Q: The target is a bacterial PadR N-terminal domain-containing transcription regulator.

Target sequence: MPRLTRPTALVLLALARGLRHGFDVLDATGLESGTVYPILRRLEDAGLVRSHWEPVTESRDAGRPPRRYYELTGAGAEAVREARRRHPDAVEVFAPKGAPGGTPHPA

Starting nanobody, numbered sequentially: QVQLVESGGGLVQAGGTLKLSCAASGSIVSMLFAAWYRQAPGKQRELVASIGFFGITKYADSVKGRFTISKDNAENTLYLRMNSLKPEDTAVYYCKALLLIGSRTGRYWGQGTQVTVSS

Here is the predicted structure of the unmutated complex.
């Protein structure tokens, strides 16, 4: 059973916010690739995350190869709740907006 | 429809200070990552500073101790405060962000703001 260390919790929380690509998880968490990709592999081995290649039909944009995507499983969603409980200091620093139209930025 | 807009660039003497701003416009749910890059004439664009979703910041070695990346909690606005500016800091500065829009993410660049540091 993988331990919910802070780096592992950050990866789980990033996936919970809808990040699906390893490069985006790196940017969002600020962790190094040598940390993130082994975590993703351990989470997948533990059944908390699954991965797949993008279907070729969805890479219909010219010249773009399929990319590997990650998503939480049901067990992964439970691990996210535990990660929030164990790491309450992993606070989002950008204010989540309830209504972007409420304070629109001028063009 | 979503744009990143930089401001705050200009001409400044060596040793001076500037504060750059980058504001996201349009309908976004949140920023998930943001960064400042710069590009001097004839050089590749380079990372200057970044801030992750959970507040972890990173800086290029050439700017550590002189530049500070920050954000406004309420307005989806990113800042770069640049102290002790040097002629070598002369470049176009670009904002880059990973934005959540509806249920999808996307990476966006601003159009850039010129910073010129005279000796």
């Amino acid at each position: 059973m993988p331990r919910l260390t802070r780096p592992t919790a950050l990866v789980l929380l990033a996936l919970a916010r809808g990040l699906r690509h390893g490069f985006d998880v790196l940017d969002a968490t600020g962790l190094e690739s040598g940390t993130v990709y082994p975590i993703l592999r351990r989470l997948e081995d533990a059944g908390l995350v699954r991965s797949h290649w993008e279907p070729v039909t969805e890479s219909r944009d010219a010249g773009r190869p399929p990319r590997r995507y990650y998503e939480l499983t049901g067990a992964g969603a439970e691990a996210v709740r535990e990660a929030r409980r164990r790491h309450p200091d992993a606070v989002e620093v950008f204010a989540p907006k309830g209504a972007p139209g409420g304070t629109p930025h001028p063009a | 429809q979503v744009q990143l807009v930089e401001s705050g660039g200009g001409l400044v003497q060596a040793g001076g200070t500037l504060k750059l701003s980058c504001a996201a416009s349009g309908s976004i749910v949140s920023m998930l990552f943001a960064a400042w890059y710069r590009q001097a004439p004839g050089k590749q664009r380079e990372l200057v500073a970044s801030i992750g979703f959970f507040g972890i910041t990173k800086y290029a070695d050439s700017v550590k101790g002189r530049f500070t990346i920050s954000k406004d909690n309420a307005e989806n606005t990113l800042y770069l405060r640049m102290n002790s500016l040097k002629p070598e800091d002369t470049a176009v500065y670009y904002c880059k962000a990973l934005l959540l829009i509806g249920s999808r993410t996307g990476r966006y660049w601003g159009q850039g703001t010129q910073v010129t540091v005279s000796s």

Structures and effects here are all computed predictions, not measurements.

Is V29F predicted to improve binding over the starting design?

A: Yes, predicted binding improves. In CDR1, valine's backbone hydrogen bond with target K97 gives way to phenylalanine packing against that lysine, whose long hydrocarbon stem may suit a ring. This mutant becomes the baseline.

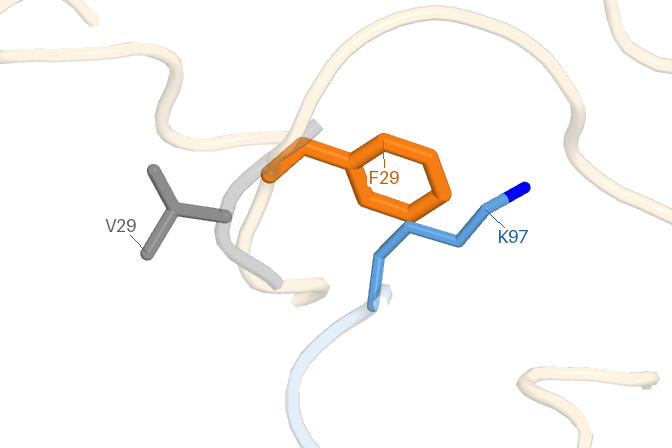
V29F beside target K97, with the old side chain gray, the new one orange and target residues blue. Each close-up shows one of several predicted models, with close polar atoms joined by dashes; the discussion ignores those that don't recur across predictions.

Q: Is the interaction likely to be reinforced by F29R+I56K?

A: No, it is likely badly undermined, with no reliable pose. F29 rested on target K97, and CDR2's I56 grazed target L10 and T29. Positive charges may be unwelcome beside a lysine and a leucine.

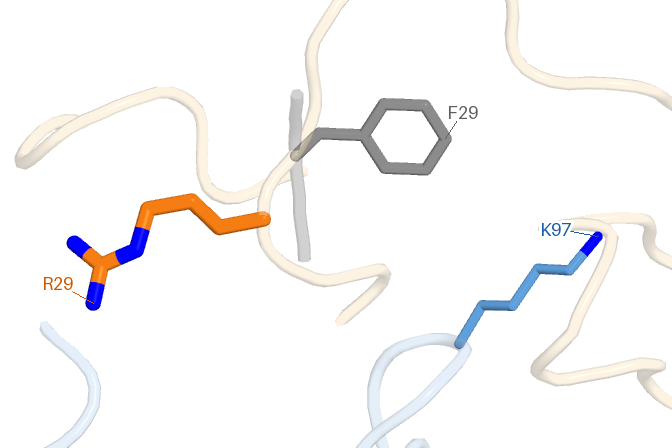
F29R near target K97.

Q: Could F53W+K58R+R107K weaken the interaction?

A: Yes, it likely weakens it greatly, leaving the placement uncertain. CDR2's F53 sat against target R17, A28 and E92. Binder K58 paired with target E32, and CDR3's R107 with target D24 and D27. The charges survive, so altered size or geometry may be responsible.

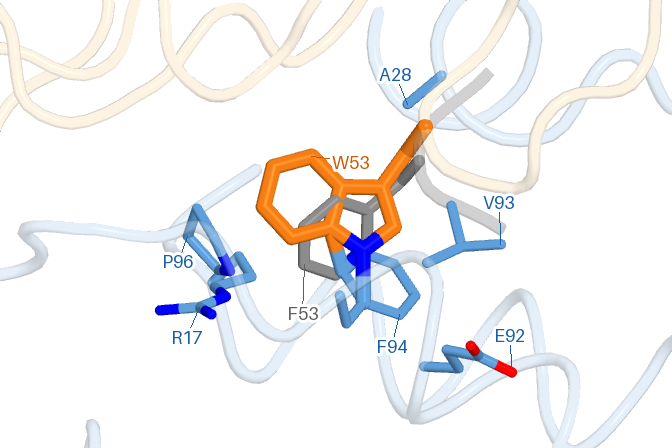
F53W among target R17, A28, E92 and F94.

Q: Against the baseline, does G26N+F29V+F53W improve predicted binding?

A: No, predicted binding falls sharply. Position 26 stays clear of the target, and V29 loses the packing on target K97. W53 keeps phenylalanine's contacts and adds target A14 and F94, including a hydrogen bond to the F94 backbone. These contacts leave the size of the drop unexplained.

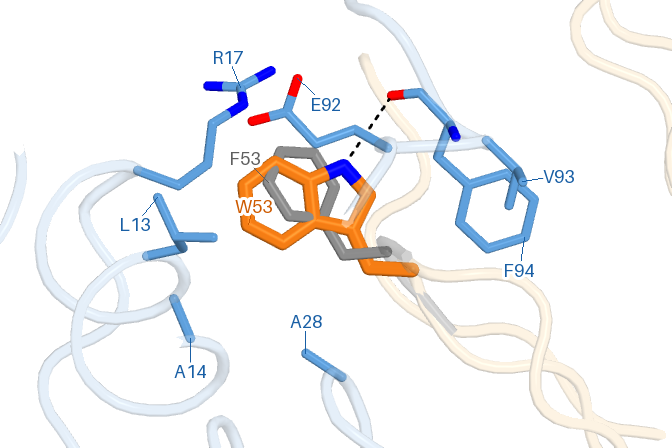
F53W with target A14, R17, A28 and F94.

Q: Is F53Y+F54Y+I56D likely to reinforce the interaction?

A: No, it is likely severely undermined, and no dependable pose emerges. Binder F54 lay on target L10, L13, T29 and A90, with I56 at the edge. Two hydroxyls and a carboxylate may be costly to bury around this largely nonpolar patch.

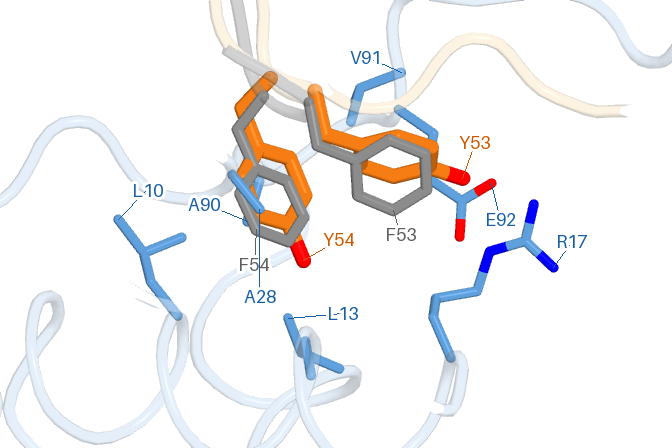
F53Y and F54Y overlaid on the baseline pose, near target L10, L13, R17 and A28.

Q: Could F53E+L98Y weaken the interaction?

A: Yes, a large loss is predicted, with no settled pose. Glutamate replaces the ring lying against target A28 and E92, and might repel the latter. Tyrosine may crowd target D24, which CDR3's L98 touched.

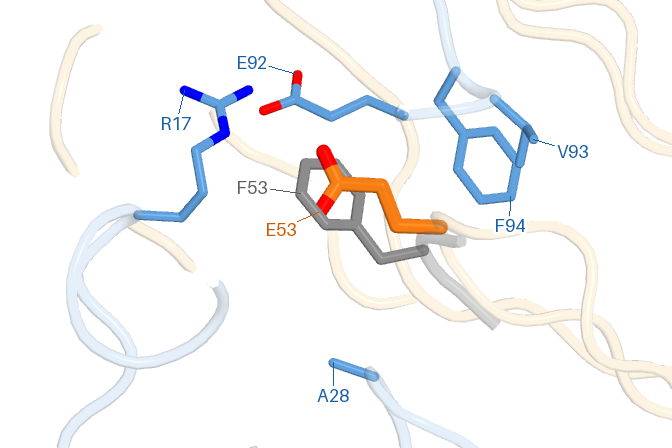
F53E overlaid on the baseline pose, near target R17, A28 and E92.

Q: Is I28N+F33A+F53L predicted to bind better than the baseline?

A: Yes, predicted binding improves. In CDR1, N28 brushes target K97 where isoleucine had no stable contact, and A33 still meets target D27. L53 preserves the packing on target R17, A28 and E92 and the backbone hydrogen bonds with A28 and V93. Smaller side chains may fit more comfortably, though no single substitution can be credited. All three carry forward.

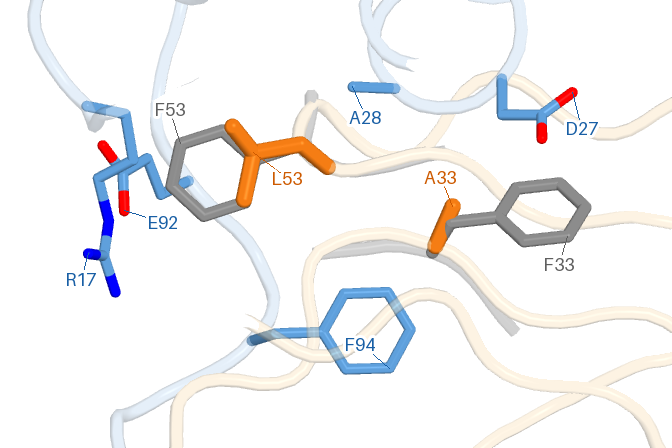
F53L and F33A beside target R17, D27, A28 and E92.

Q: Is the interaction likely to be reinforced by L98F+L100F?

A: No, it is likely much weaker, without a trustworthy pose. These CDR3 leucines lay against target D24 and, lightly, R17 and G18. Rigid rings may be too bulky there.

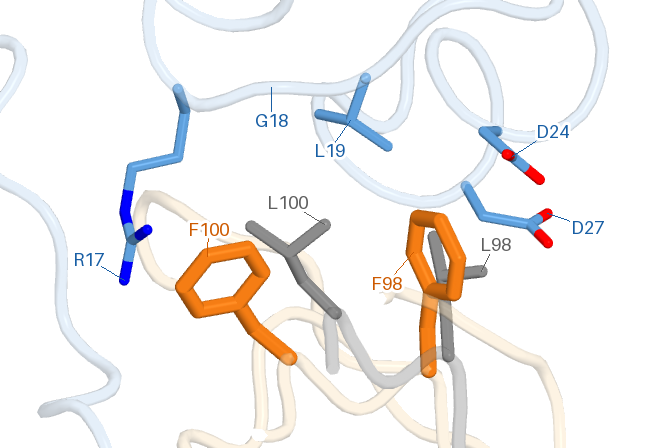
L98F and L100F overlaid on the baseline pose, near target R17, G18 and D24.

Q: Could S30W+T105E weaken the interaction?

A: Yes, it likely weakens it severely, and the pose is unresolved. CDR1's S30 hydrogen-bonded to target R17 and touched P96, while CDR3's T105 hydrogen-bonded to target D24. Tryptophan may not fit, and glutamate would put one acid beside another.

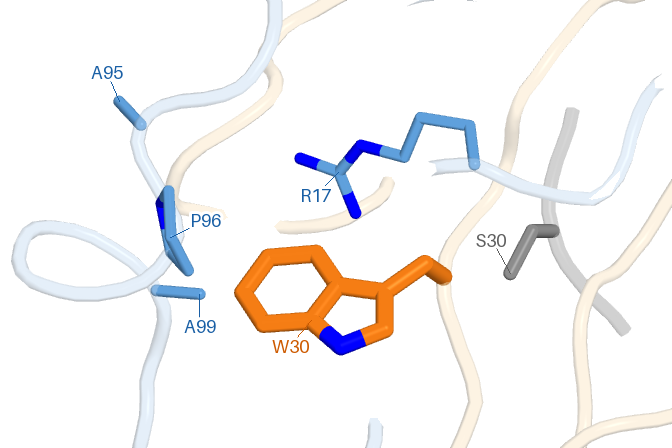
S30W near target R17 and P96.

Q: Does L32V+I56T+L98Q improve predicted binding over the baseline?

A: No, predicted binding declines steeply, with no credible pose. CDR1's L32 covered target R17 and L19, I56 skimmed target L10, T29 and G30, and L98 met target D24. Shorter or more polar replacements may together loosen that packing.

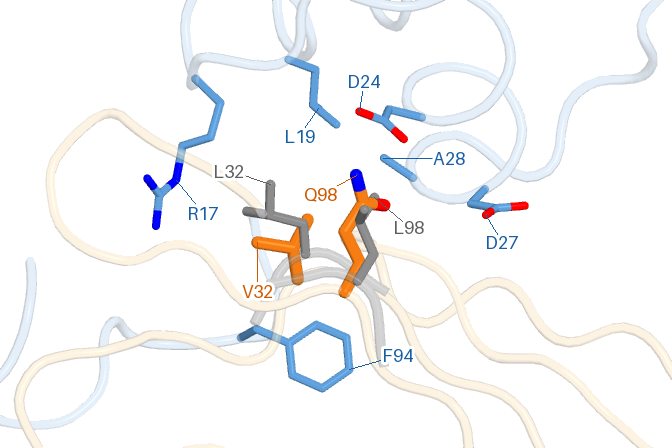
L32V and L98Q overlaid on the baseline pose, near target R17, L19 and D24.

Q: Is L53V+L98Y+R104K likely to reinforce the interaction?

A: No, it is likely undermined, and the nanobody docks differently. V53 now contacts target M1, L48, A79 and E82, while Y98 lies on target G74, A75 and E78. CDR3 position 104 loses its salt bridge with target E58. The new contacts apparently fail to compensate for the original site.

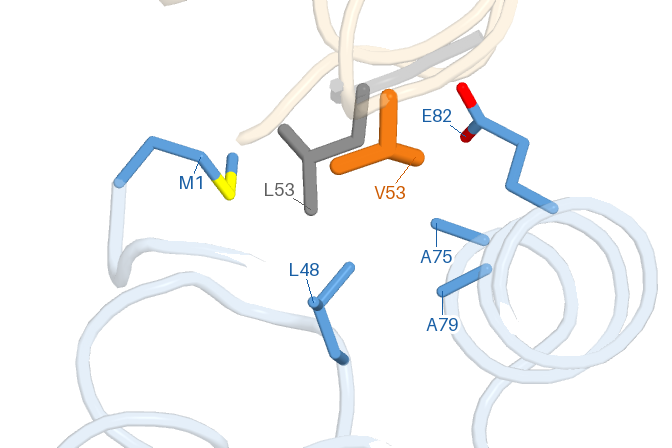
L53V near target M1, L48, A79 and E82, with the baseline binder overlaid on the new pose.

Q: Could S27G+L32N weaken the interaction?

A: Unlikely; it should strengthen it. In CDR1, G27 gives up a faint contact with target K97. N32 retains leucine's packing on target R17 and L19 and adds a hydrogen bond to R17, which also switches its hydrogen bond from binder S30 to the M31 backbone. An amide suits arginine's hydrogen-bond donors, a plausible but unisolated cause. Both substitutions join the baseline.

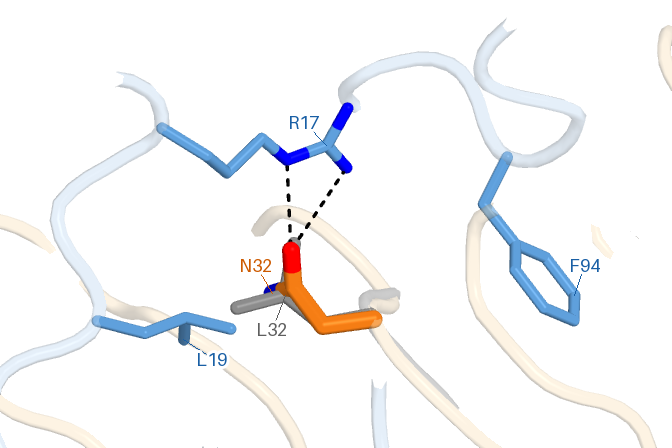
L32N beside target R17, L19 and F94.

Q: Compared with the baseline, is G52V predicted to improve binding?

A: No, predicted binding drops greatly, and the pose becomes unreliable. This CDR2 glycine lightly touched target D27, A28, V93 and F94. Since it is the only substitution, the position probably lacks room for valine or needs glycine's backbone freedom.

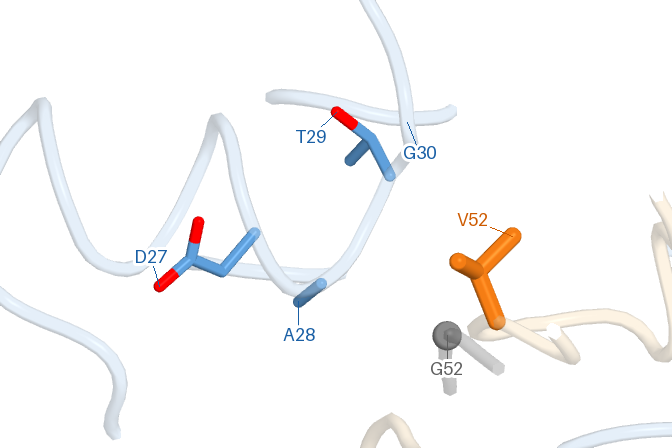
G52V near target D27, A28, T29 and G30.

Q: Is the interaction likely to be reinforced by G27S+A33I+R107W?

A: No, it is likely heavily undermined, with no clear placement. G27 had no lasting contact, but A33 sat against target D27, where isoleucine adds branched bulk. Tryptophan cannot replace R107's salt bridges with target D24 and D27, a plausible cost.

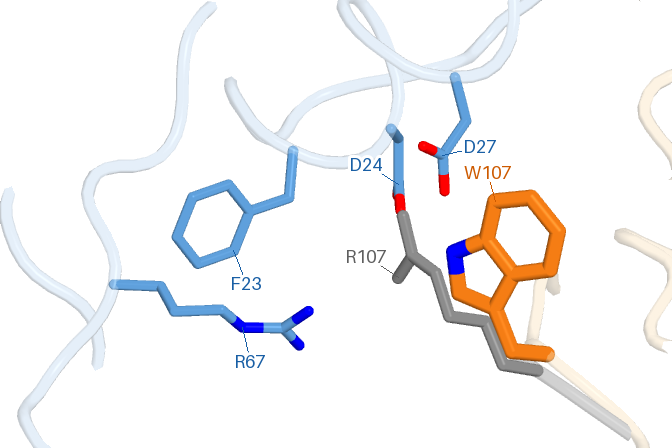
R107W overlaid on the baseline pose, near target F23, D24, D27 and R67.

Q: Could F29V+N32Y weaken the interaction?

A: Yes, it likely weakens it greatly, leaving no convincing pose. F29 has no persistent target contact in this baseline, so any role is probably indirect. Tyrosine may be too large to reproduce N32's fit against target R17 and L19.

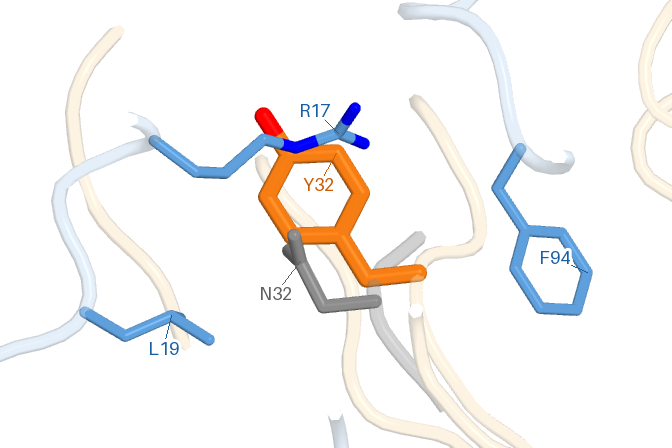
N32Y overlaid on the baseline pose, near target R17, L19 and F94.

Q: Is N32L+L53V predicted to bind better than the baseline?

A: No, predicted binding is far weaker, and the pose is doubtful. Leucine removes N32's side-chain hydrogen bonding to target R17, although earlier baselines tolerated it. Shorter, branched valine may poorly fill L53's place among target R17, A28, E92 and F94.

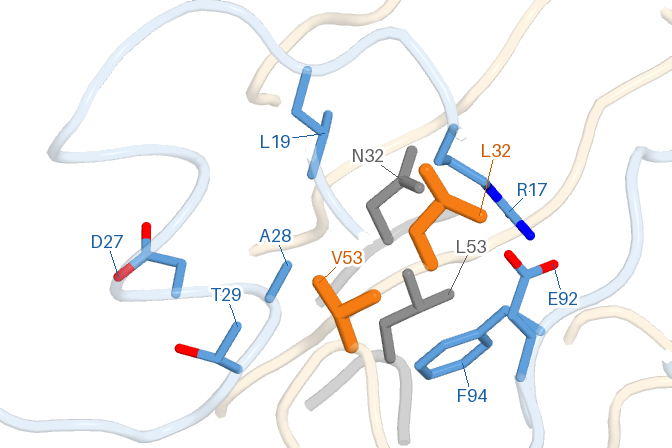
L53V and N32L overlaid on the baseline pose, near target R17, L19, A28 and E92.

Q: Is S30G+F54R+R107V likely to reinforce the interaction?

A: No, it is likely badly undermined, with no dependable pose. S30 only grazed target R17 and P96. More plausibly, the cost comes from putting a charge where F54 covered target L10 and L13, or removing R107's charge beside target D24 and D27.

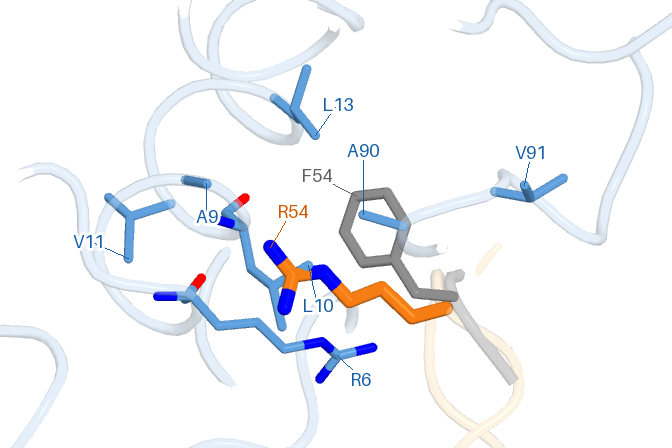
F54R near target R6, L10, L13 and A90.

Q: Could A34V+T105S weaken the interaction?

A: Yes, a large loss is expected, and the placement is uncertain. CDR1's A34 just reached target F94, while T105 both hydrogen-bonded to and rested on target D24. Valine adds bulk and serine loses a methyl, but these contacts do not readily explain so large an effect.

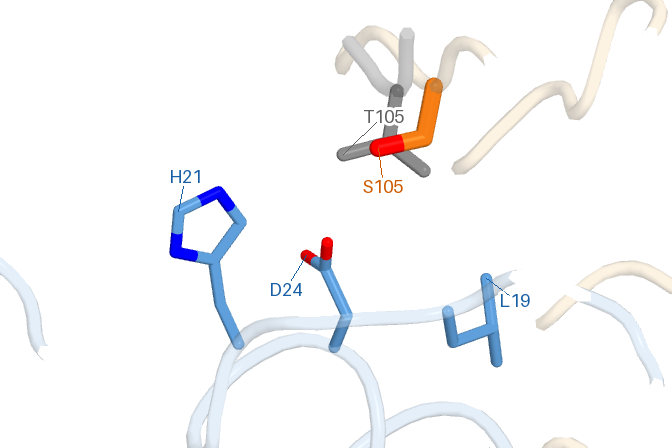
T105S overlaid on the baseline pose, near target L19, H21 and D24.

Q: Does N32L+L53V+L98H improve predicted binding over the baseline?

A: No, predicted binding declines sharply, again without a reliable pose. Binder positions 32 and 53 change as before around target R17, and histidine replaces the leucine against target D24. The pair already fares badly alone, so histidine offers no evident rescue.

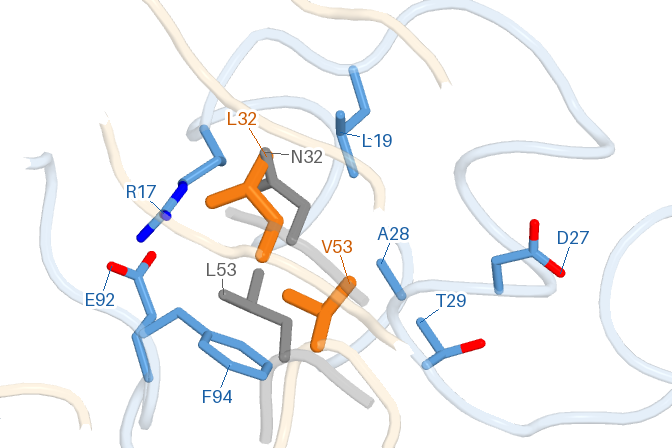
L53V and N32L overlaid on the baseline pose, near target R17, L19, E92 and F94.

Q: Which design is best overall?

A: The one carrying S27G+I28N+V29F+L32N+F33A+F53L. It is predicted to bind far better than the start, with a confidently modelled interface.

Final sequence: QVQLVESGGGLVQAGGTLKLSCAASGGNFSMNAAAWYRQAPGKQRELVASIGLFGITKYADSVKGRFTISKDNAENTLYLRMNSLKPEDTAVYYCKALLLIGSRTGRYWGQGTQVTVSS

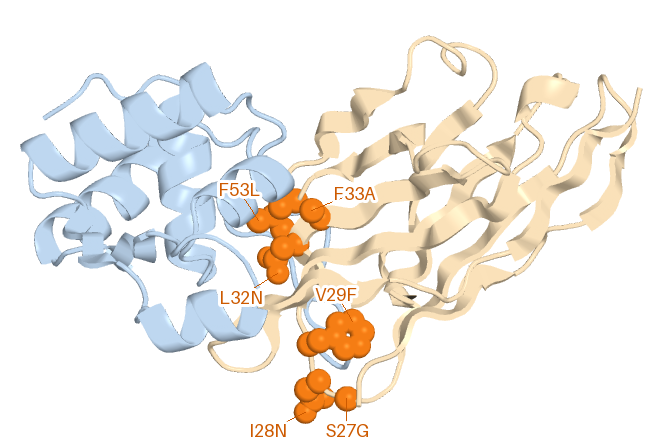
The final complex, with the target pale blue, the binder pale orange and side chains that differ from the start as orange spheres.

Q: What does this target want from a binder?

A: The predictions favor a closely fitting, nonpolar CDR2: glycine at 52, leucine at 53 with backbone hydrogen bonds to target A28 and V93, and phenylalanine at 54 over target L10 and L13. In CDR1, they favor asparagine at 32 for target R17 and a small residue at 33 beside target D27.

Around that core, binder R107 pairs with target D24 and D27, while T105 and L98 also engage D24. Binder K58 pairs with target E32, and M31, I51 and framework K71 lie against target F94.

The predictions disfavor valine at 52, charges at 53 or 54, tryptophan or valine at 53, rings at 98 and replacing R107. Only G52V among these is tested alone, so the other cautions rest on combined substitutions.